Client: At the centre of this site, an arginine on a helix sits beside a loop bearing glutamates. The target is a bacterial RNase H type-1 domain-containing protein, and the binder is a nanobody.

Target sequence: MVEDITPPKRIVLIFDGGSRGNPGPAYGSYRLELPDLPPMDRSIEFEEPLTNNQAEYRTLLAALETLVELLEQRGTPTHGTILEIQTDSELVARQLSGVYKVRNPKLQPLYDRVRALLARFDHWEVHWQPREVIYQYFGH

Starting nanobody: QLQLVESGGGLVQAGGSMRLSCAASGTVDDLDMGWHRQAPGKQRELVAKIFLEYPYYDDSVKGRFTISRDNTKNTVYLQMNSLKVEDTAVYYCAAYNPNRNGKRYWGQGTQVTVSS

Modelled complex:
């Protein structure tokens, strides 16, 4: 008799951040899709000017903080899950996957904090998506 | 709920320095922490804020004020140098999480008076 193997639960995190003027007035949106829950959408307006890349990383950080807190509140362990991250930021996707090094000192603390939260998951992936795909979630 | 307590205000001569402290009742590591000020008859205005290691300063205080934090003490600081009479105000500590309901927590304020 072959023992049943429960497939890992899939969590999808979609995010987009940006600024007007780079640096300038900055914003972000993210969506969390967990099994057994309706999708959760959040929008962020940042109080200080940010570059586009700072807004991307701050938005991803906010999404991860919400996700970790939500999992803790539900008693759901991070092991045994697959976290899929979707973004139209080529820079963020390549830096997270290790293809690009983070050399900008203004991004390094954000990157380090994001990586610390990601380390809580046994498995995570980052997938780049065309802007049109991300735009359909957030309109930006 | 999170409570913020300011200290360090008082009377100082123009050109002098003062350090404000803001102690939080709980963890503030991932919050935007900052200082606002309100002079008599004016609206409360952002002076400085910090998120992680990223400070932000209003143009009127750049180069004179320094914000910092000590997360082991849940405390944020505002070092104010080269003080001017126009820096006279009540200074309020604030904590803000734009991700979580946008709730902002305020301290009670501490008076800073700069005499000529």
């Amino acid at each position: 008799m072959v023992e049943d193997i429960t497939p890992p639960k899939r969590i999808v995190l979609i995010f987009d951040g940006g600024s007007r003027g780079n640096p300038g007035p900055a914003y972000g949106s993210y969506r969390l899709e967990l099994p057994d829950l309706p999708p959760m959408d959040r929008s962020i307006e940042f109080e200080e000017p940010l570059t586009n890349n700072q807004a991307e990383y701050r938005t991803l950080l906010a999404a991860l903080e919400t996700l970790v807190e939500l999992l803790e509140q539900r008693g759901t362990p991070t092991h045994g899950t697959i976290l899929e991250i979707q973004t139209d930021s080529e820079l963020v996707a390549r830096q997270l996957s290790g293809v690009y090094k983070v050399r900008n000192p203004k991004l390094q603390p954000l990157y380090d904090r994001v990586r610390a939260l990601l380390a809580r998951f046994d498995h995570w992936e980052v997938h780049w998506q065309p802007r049109e795909v991300i735009y359909q979630y957030f309109g930006h | 709920q999170l409570q913020l307590v300011e200290s360090g205000g008082g009377l100082v001569q123009a050109g002098g320095s003062m350090r404000l402290s803001c102690a939080a009742s709980g963890t503030v590591d991932d919050l935007d922490m900052g200082w606002h000020r309100q002079a008599p008859g004016k609206q409360r205005e952002l002076v400085a804020k910090i998120f992680l290691e990223y400070p932000y300063y209003d143009d009127s205080v750049k180069g004179r004020f320094t914000i910092s934090r000590d997360n082991t003490k849940n405390t944020v600081y505002l070092q104010m140098n080269s003080l001017k009479v126009e820096d006279t105000a009540v200074y309020y500590c604030a904590a803000y999480n734009p991700n979580r309901n946008g709730k902002r927590y305020w301290g009670q304020g501490t008076q800073v008076t700069v005499s000529s």

Consultant: That arginine is the target's R58, and the glutamates are its E47 and E48. Numbering runs sequentially along each chain, without an antibody scheme. Every structure and binding outcome here is computed rather than measured. Each trial is compared with the parent sequence, meaning the best design up to that point.

Client: The binder's D32, in CDR1, forms a salt bridge with target R58 but lies near the like charges of E47 and E48. If we introduce D32->Y, should we expect improvement?

Consultant: No, expect a decline. The variant has no reliable predicted placement on the target. Tyrosine removes the repulsion but also the charge that pairs with R58, which probably matters more.

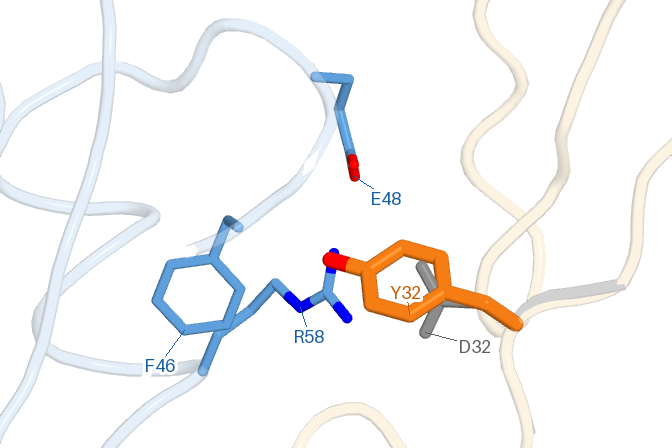
D32->Y laid onto the parent's pose, with the old side chain gray, the new one orange, and target F46, E48 and R58 blue. Here and below, any dashes link polar atoms that lie close in one sampled model; some don't hold up in repeat predictions, and the text doesn't count them.

Client: In CDR2, K49 rests against target E47 and E48 and forms salt bridges with them. How would you categorise K49->R?

Consultant: Affinity-reducing, by prediction, with no trustworthy bound arrangement. Arginine keeps the positive charge, so its longer reach and broader tip may fit this acidic loop less well.

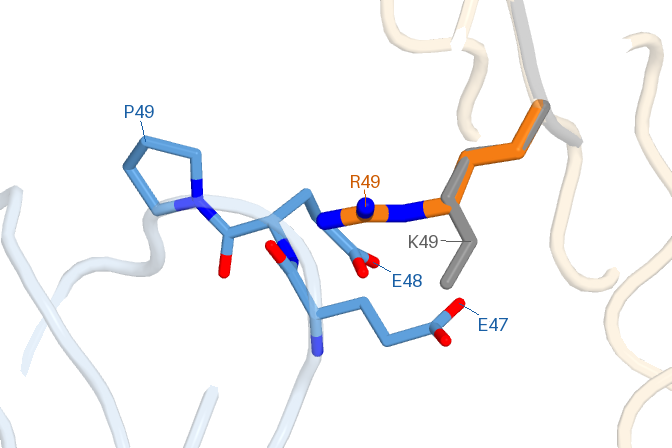
K49->R overlaid on the parent's pose, beside target E47, E48 and P49.

Client: N99 in CDR3 hydrogen-bonds to target Y30, T66 and the backbone of A62, which it also lies against. Its own backbone bonds to R42. Classify the effect of N99->D on binding.

Consultant: Predicted binding is decreased, and the new contacts are uncertain. Aspartate has nearly the same shape, but it adds a charge and lacks the amide's hydrogen-bond donor, which these partners likely need.

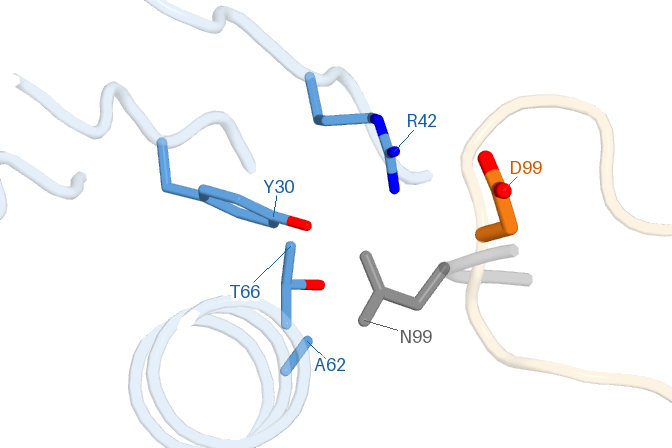
N99->D overlaid on the parent's pose, among target Y30, R42, A62 and T66.

Client: Returning to the binder's partner for R58, how should D32->S rank against the parent sequence?

Consultant: Below it in predicted binding, with no dependable docking. Since small serine and bulky tyrosine both do worse, the missing negative charge is a likelier cause than size.

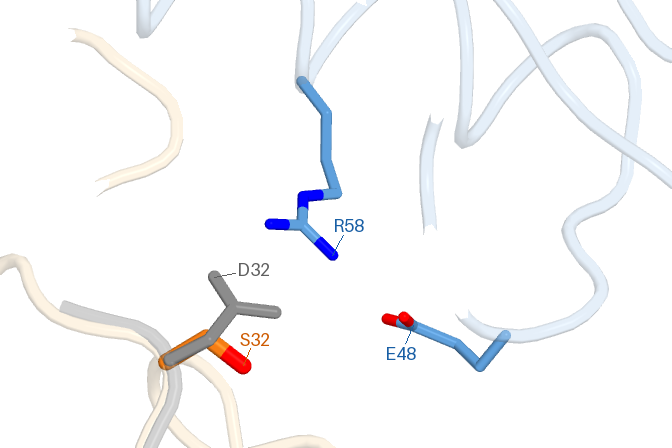
D32->S overlaid on the parent's pose, near target E48 and R58.

Client: Y56 in CDR2 lies against target E48 and P49. Should we expect Y56->V to improve the binder?

Consultant: No, a decline is expected, and the complex is poorly defined. Aromatic rings often sit well against proline, and valine is probably too short to cover this stretch of loop.

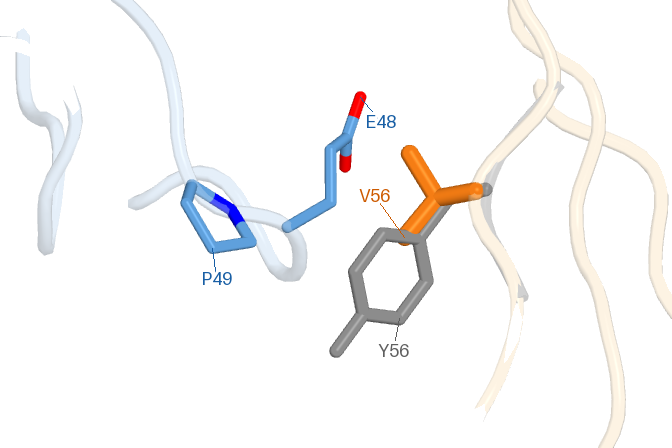
Y56->V overlaid on the parent's pose, by target E48 and P49.

Client: F51, also in CDR2, presses against R58 and L61 on the target's helix. Which category fits F51->L?

Consultant: It is predicted to be affinity-reducing, and no clear binding mode emerges. Leucine remains hydrophobic, but may not replace a flat ring against L61 and the long side chain of R58.

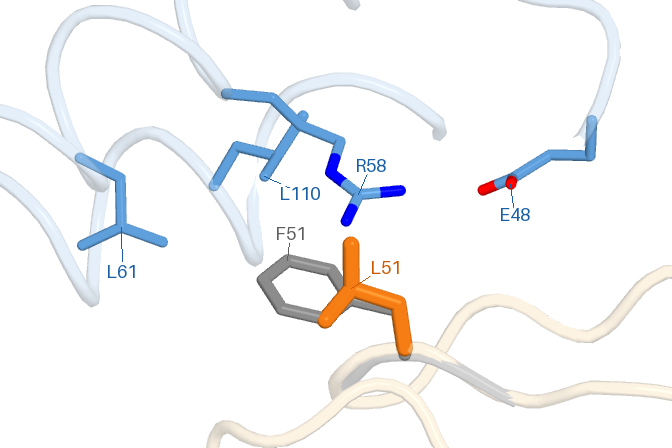
F51->L overlaid on the parent's pose, facing target R58, L61 and L110.

Client: Take F51->M at that same contact, together with R100->S in CDR3, where the arginine forms a salt bridge with target E69. Is binding increased, decreased or unchanged?

Consultant: Decreased, as modelled, with no reliable placement. Flexible methionine may pack less well than the ring, and serine cannot form the salt bridge, but this trial cannot separate the effects.

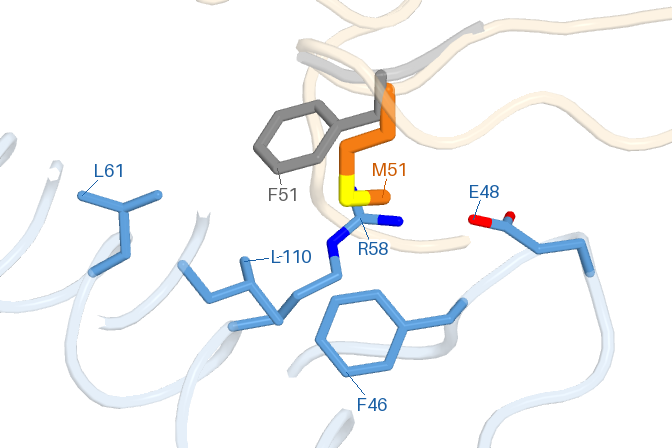
F51->M overlaid on the parent's pose, near target F46, R58, L61 and L110.

Client: The binder's D30, in CDR1, pairs with target R113 while touching the similarly charged E65. Where does D30->H rank when combined with F51->D, which replaces the ring on R58 and L61?

Consultant: Below the parent sequence in the predictions, and its position on the target is unresolved. Burying a carboxylate beside L61 could be costly, though neither mutation is assessed alone here.

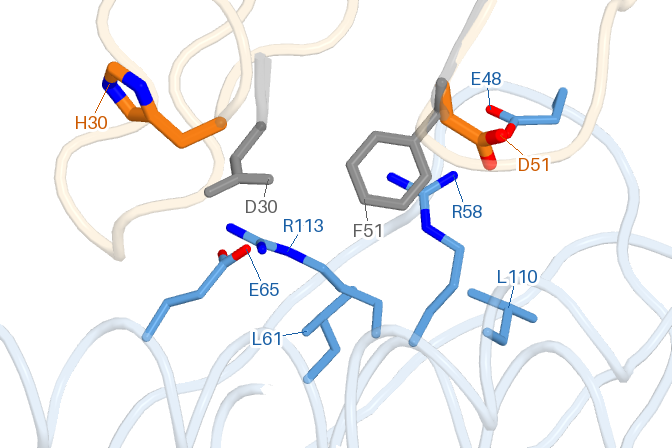
F51->D and D30->H overlaid on the parent's pose, with target R58, L61, E65 and R113.

Client: Suppose we introduce F51->E against R58 and L61, plus N99->E at the hydrogen bonds to target Y30 and T66. Should the binder improve?

Consultant: No, expect it to worsen. No convincing complex is predicted. Glutamate puts charge on a partly hydrophobic patch and replaces a compact amide with a longer acid, and either change could be responsible.

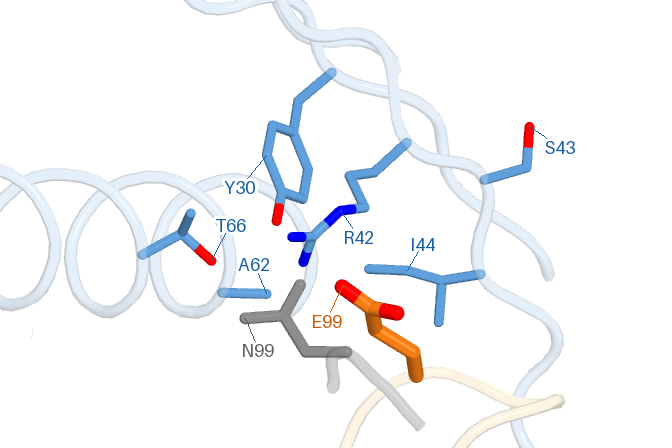
N99->E overlaid on the parent's pose, among target Y30, R42, A62 and T66.

Client: Categorise F51->W, enlarging the ring on R58 and L61, together with Y96->Q in CDR3, where the tyrosine only grazes target E45 and E47.

Consultant: Affinity-reducing is the prediction, without a settled bound geometry. Tryptophan may be too bulky, or Y96 may matter more than its light contact suggests, perhaps by supporting CDR3.

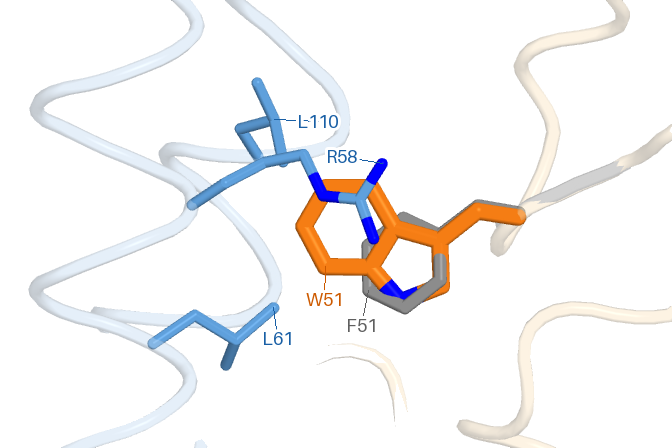
F51->W overlaid on the parent's pose, against target R58, L61 and L110.

Client: How would you classify F51->V alone, at that same contact with the target's helix?

Consultant: Computed binding is decreased, and the variant cannot be placed with confidence. Like leucine, valine suggests that hydrophobicity is insufficient here without phenylalanine's reach and flat face.

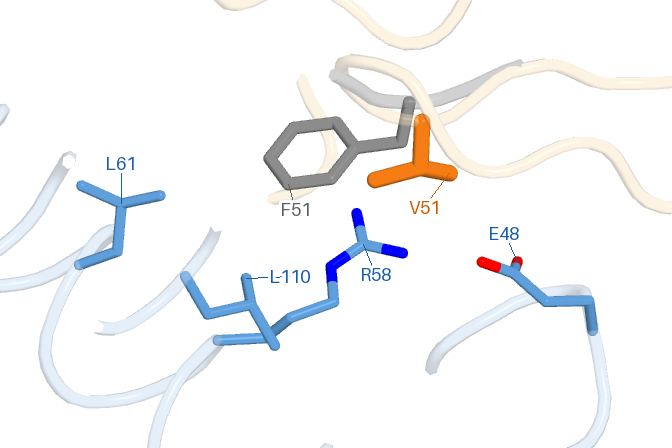
F51->V overlaid on the parent's pose, near target E48, R58, L61 and L110.

Client: The binder's K49 pairs with target E47 and E48, and R104 in CDR3 also pairs with E47. How should K49->H with R104->D rank?

Consultant: Below the parent sequence, by prediction, with no dependable contacts to inspect. Histidine is mostly neutral and aspartate is negative, so together they probably undo the attraction to the acidic loop.

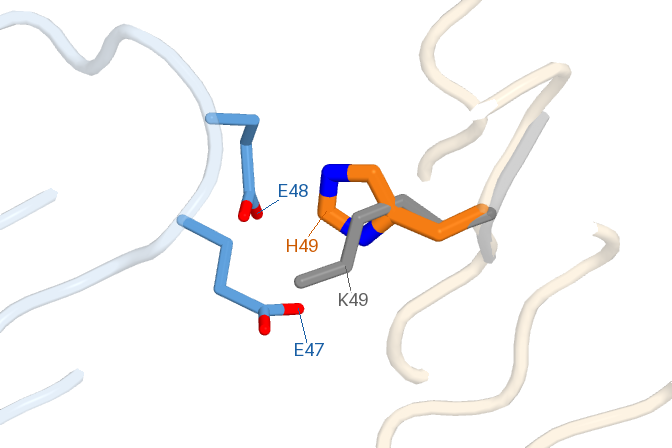
K49->H overlaid on the parent's pose, beside target E47 and E48.

Client: If we introduce only R104->H at its salt bridge with target E47, should we expect a gain?

Consultant: No, expect a loss, again with an uncertain docking. A shorter, largely uncharged side chain presumably cannot maintain that pairing. The starting nanobody remains the parent sequence.

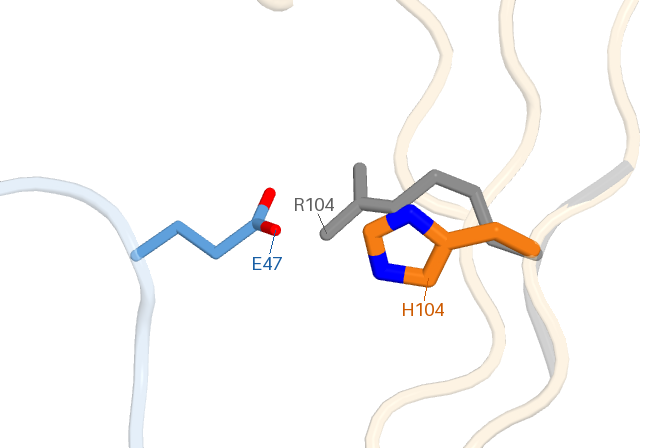
R104->H overlaid on the parent's pose, near target E47.

Client: Y54 in CDR2 rests on target K106, P109 and L110, and hydrogen-bonds to the backbones of K106 and L110. The binder's D30 sits by E65 and pairs with R113. Categorise D30->F with Y54->Q.

Consultant: Affinity-enhancing, as predicted, so both mutations enter the parent sequence. F30 lies against R113, while the binder's Q54 touches K106 and P109 without the tyrosine's hydrogen bonds. Elsewhere, F51 reaches target L110, and Y96 hydrogen-bonds to the backbone of target E45. Relief of the repulsion from E65 may outweigh the lost salt bridge, but neither mutation can be credited separately.

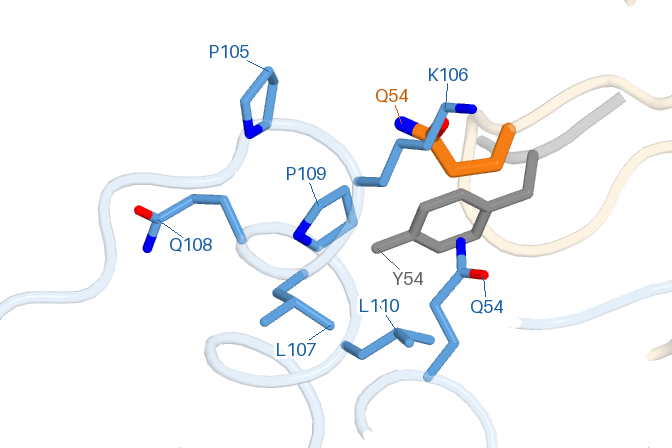
Y54->Q in the binder, with target P105, K106, P109 and L110.

Client: In this new parent sequence, D32 still pairs with target R58, close to E48. Classify the effect of D32->S here.

Consultant: Predicted binding is greatly decreased, and no credible bound arrangement remains. Serine does worse in both backgrounds, strengthening the inference that R58 needs a negative partner. D32 stays.

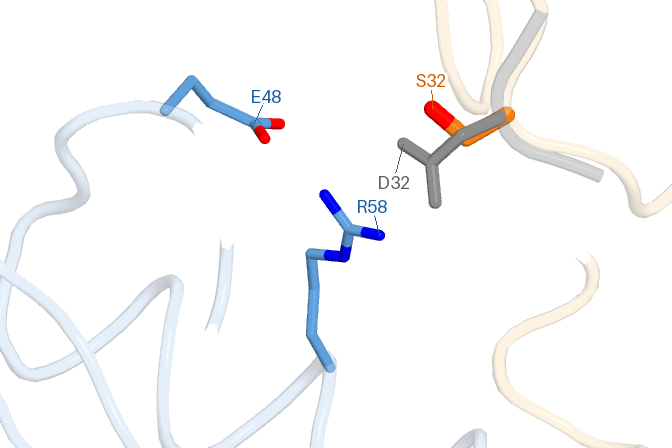
D32->S overlaid on the parent's pose, with target E48 and R58.

Client: The binder's Y56 still covers target E48 and P49. How should Y56->D rank against the parent sequence?

Consultant: Below it in expected binding, with the interface in doubt. Aspartate might be repelled by E48, but valine also does worse, so losing the ring is the simpler shared explanation. Y56 stays.

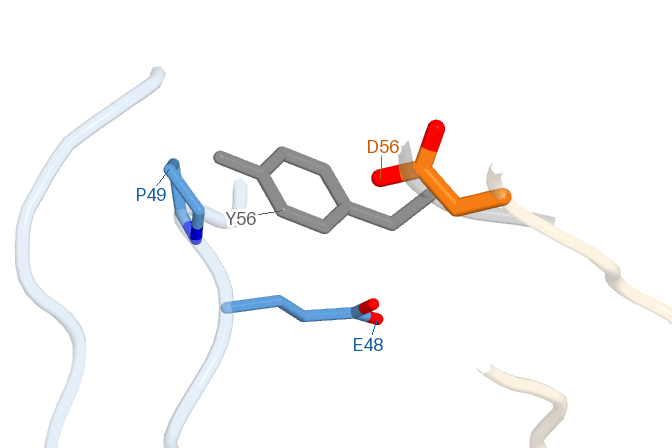
Y56->D beside target E48 and P49.

Client: The binder's F30 leans on target R113. If we introduce F30->H, should we expect improvement?

Consultant: Yes, a large improvement is expected, and H30 is carried forward. It only brushes E65 and R113, while P98 in CDR3 gains contact with target F46. Those contacts hardly explain so large a gain. Possibly a polar, mostly neutral ring suits a spot between opposite charges better than aspartate or phenylalanine does. This also hints that F51->D is the liability in the earlier trial containing H30, although the backgrounds differ.

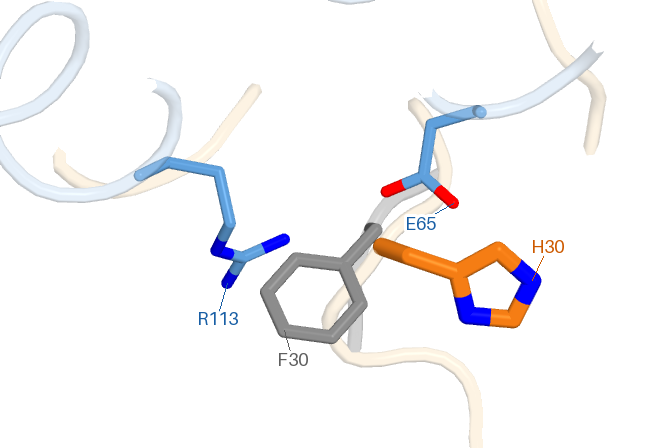
F30->H with target E65 and R113.

Client: In the current parent sequence, the binder's Q54 touches target K106 and hydrogen-bonds to its backbone. Categorise Q54->F.

Consultant: Strongly affinity-enhancing in the predictions, so F54 is kept. It gives up the hydrogen bond and spreads across K106, P109 and L110. The likely benefit is a nonpolar ring covering proline, leucine and the hydrocarbon part of lysine.

Other contacts shift too. The binder's D29 gains a salt bridge with target R113, H30 settles against E65, and framework residue L46 meets E47. Meanwhile, the binder's K49 loses its packing against E48, L52 leaves R113, and R104 loses its salt bridge with E47. Some of the gain may come from this wider adjustment.

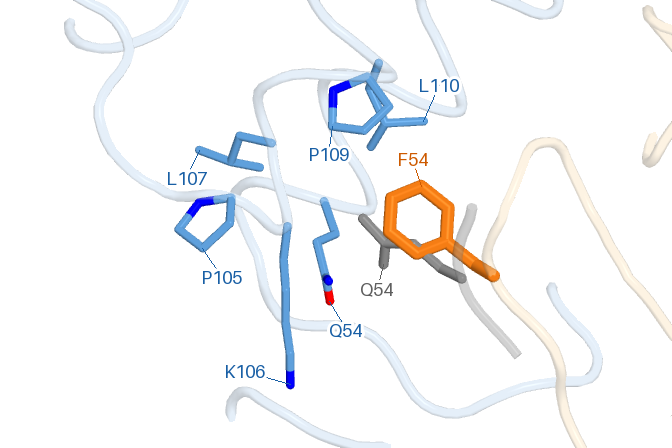
Q54->F in the binder, with target P105, K106, P109 and L110.

Client: Which design ranks best overall?

Consultant: The one carrying D30->H and Y54->F relative to the start. Its predicted binding is far better than the starting nanobody's, and its interface is modelled with confidence.

Best sequence: QLQLVESGGGLVQAGGSMRLSCAASGTVDHLDMGWHRQAPGKQRELVAKIFLEFPYYDDSVKGRFTISRDNTKNTVYLQMNSLKVEDTAVYYCAAYNPNRNGKRYWGQGTQVTVSS

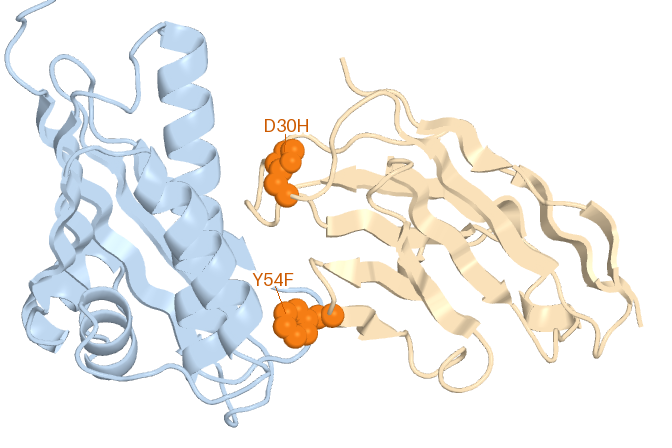
The whole final complex, with the target pale blue, the binder pale orange, and the side chains from D30->H and Y54->F as orange spheres.

Client: What does this target want from a binder?

Consultant: The predictions favor aromatic packing from CDR2: F51 on target R58, L61 and L110, F54 on K106, P109 and L110, and Y56 on E48 and P49. Phenylalanine clearly outranks glutamine at binder position 54, though it is never compared directly with tyrosine.

Around those rings, they favor matched charges, with the binder's D32 facing R58, K49 facing E47 and E48, and D29 facing R113, although D29 itself is never varied. Histidine is preferred at binder position 30, beside E65. In CDR3, N99 supplies a neutral amide for target Y30 and T66, while P98 rests on I44, F46 and A62.

They disfavor removing the charge from D32, swapping K49 for arginine, making N99 acidic, or replacing the rings of F51 and Y56 with smaller side chains. R104->H is also disfavored in the starting design, although the best design's modelled interface does without that salt bridge.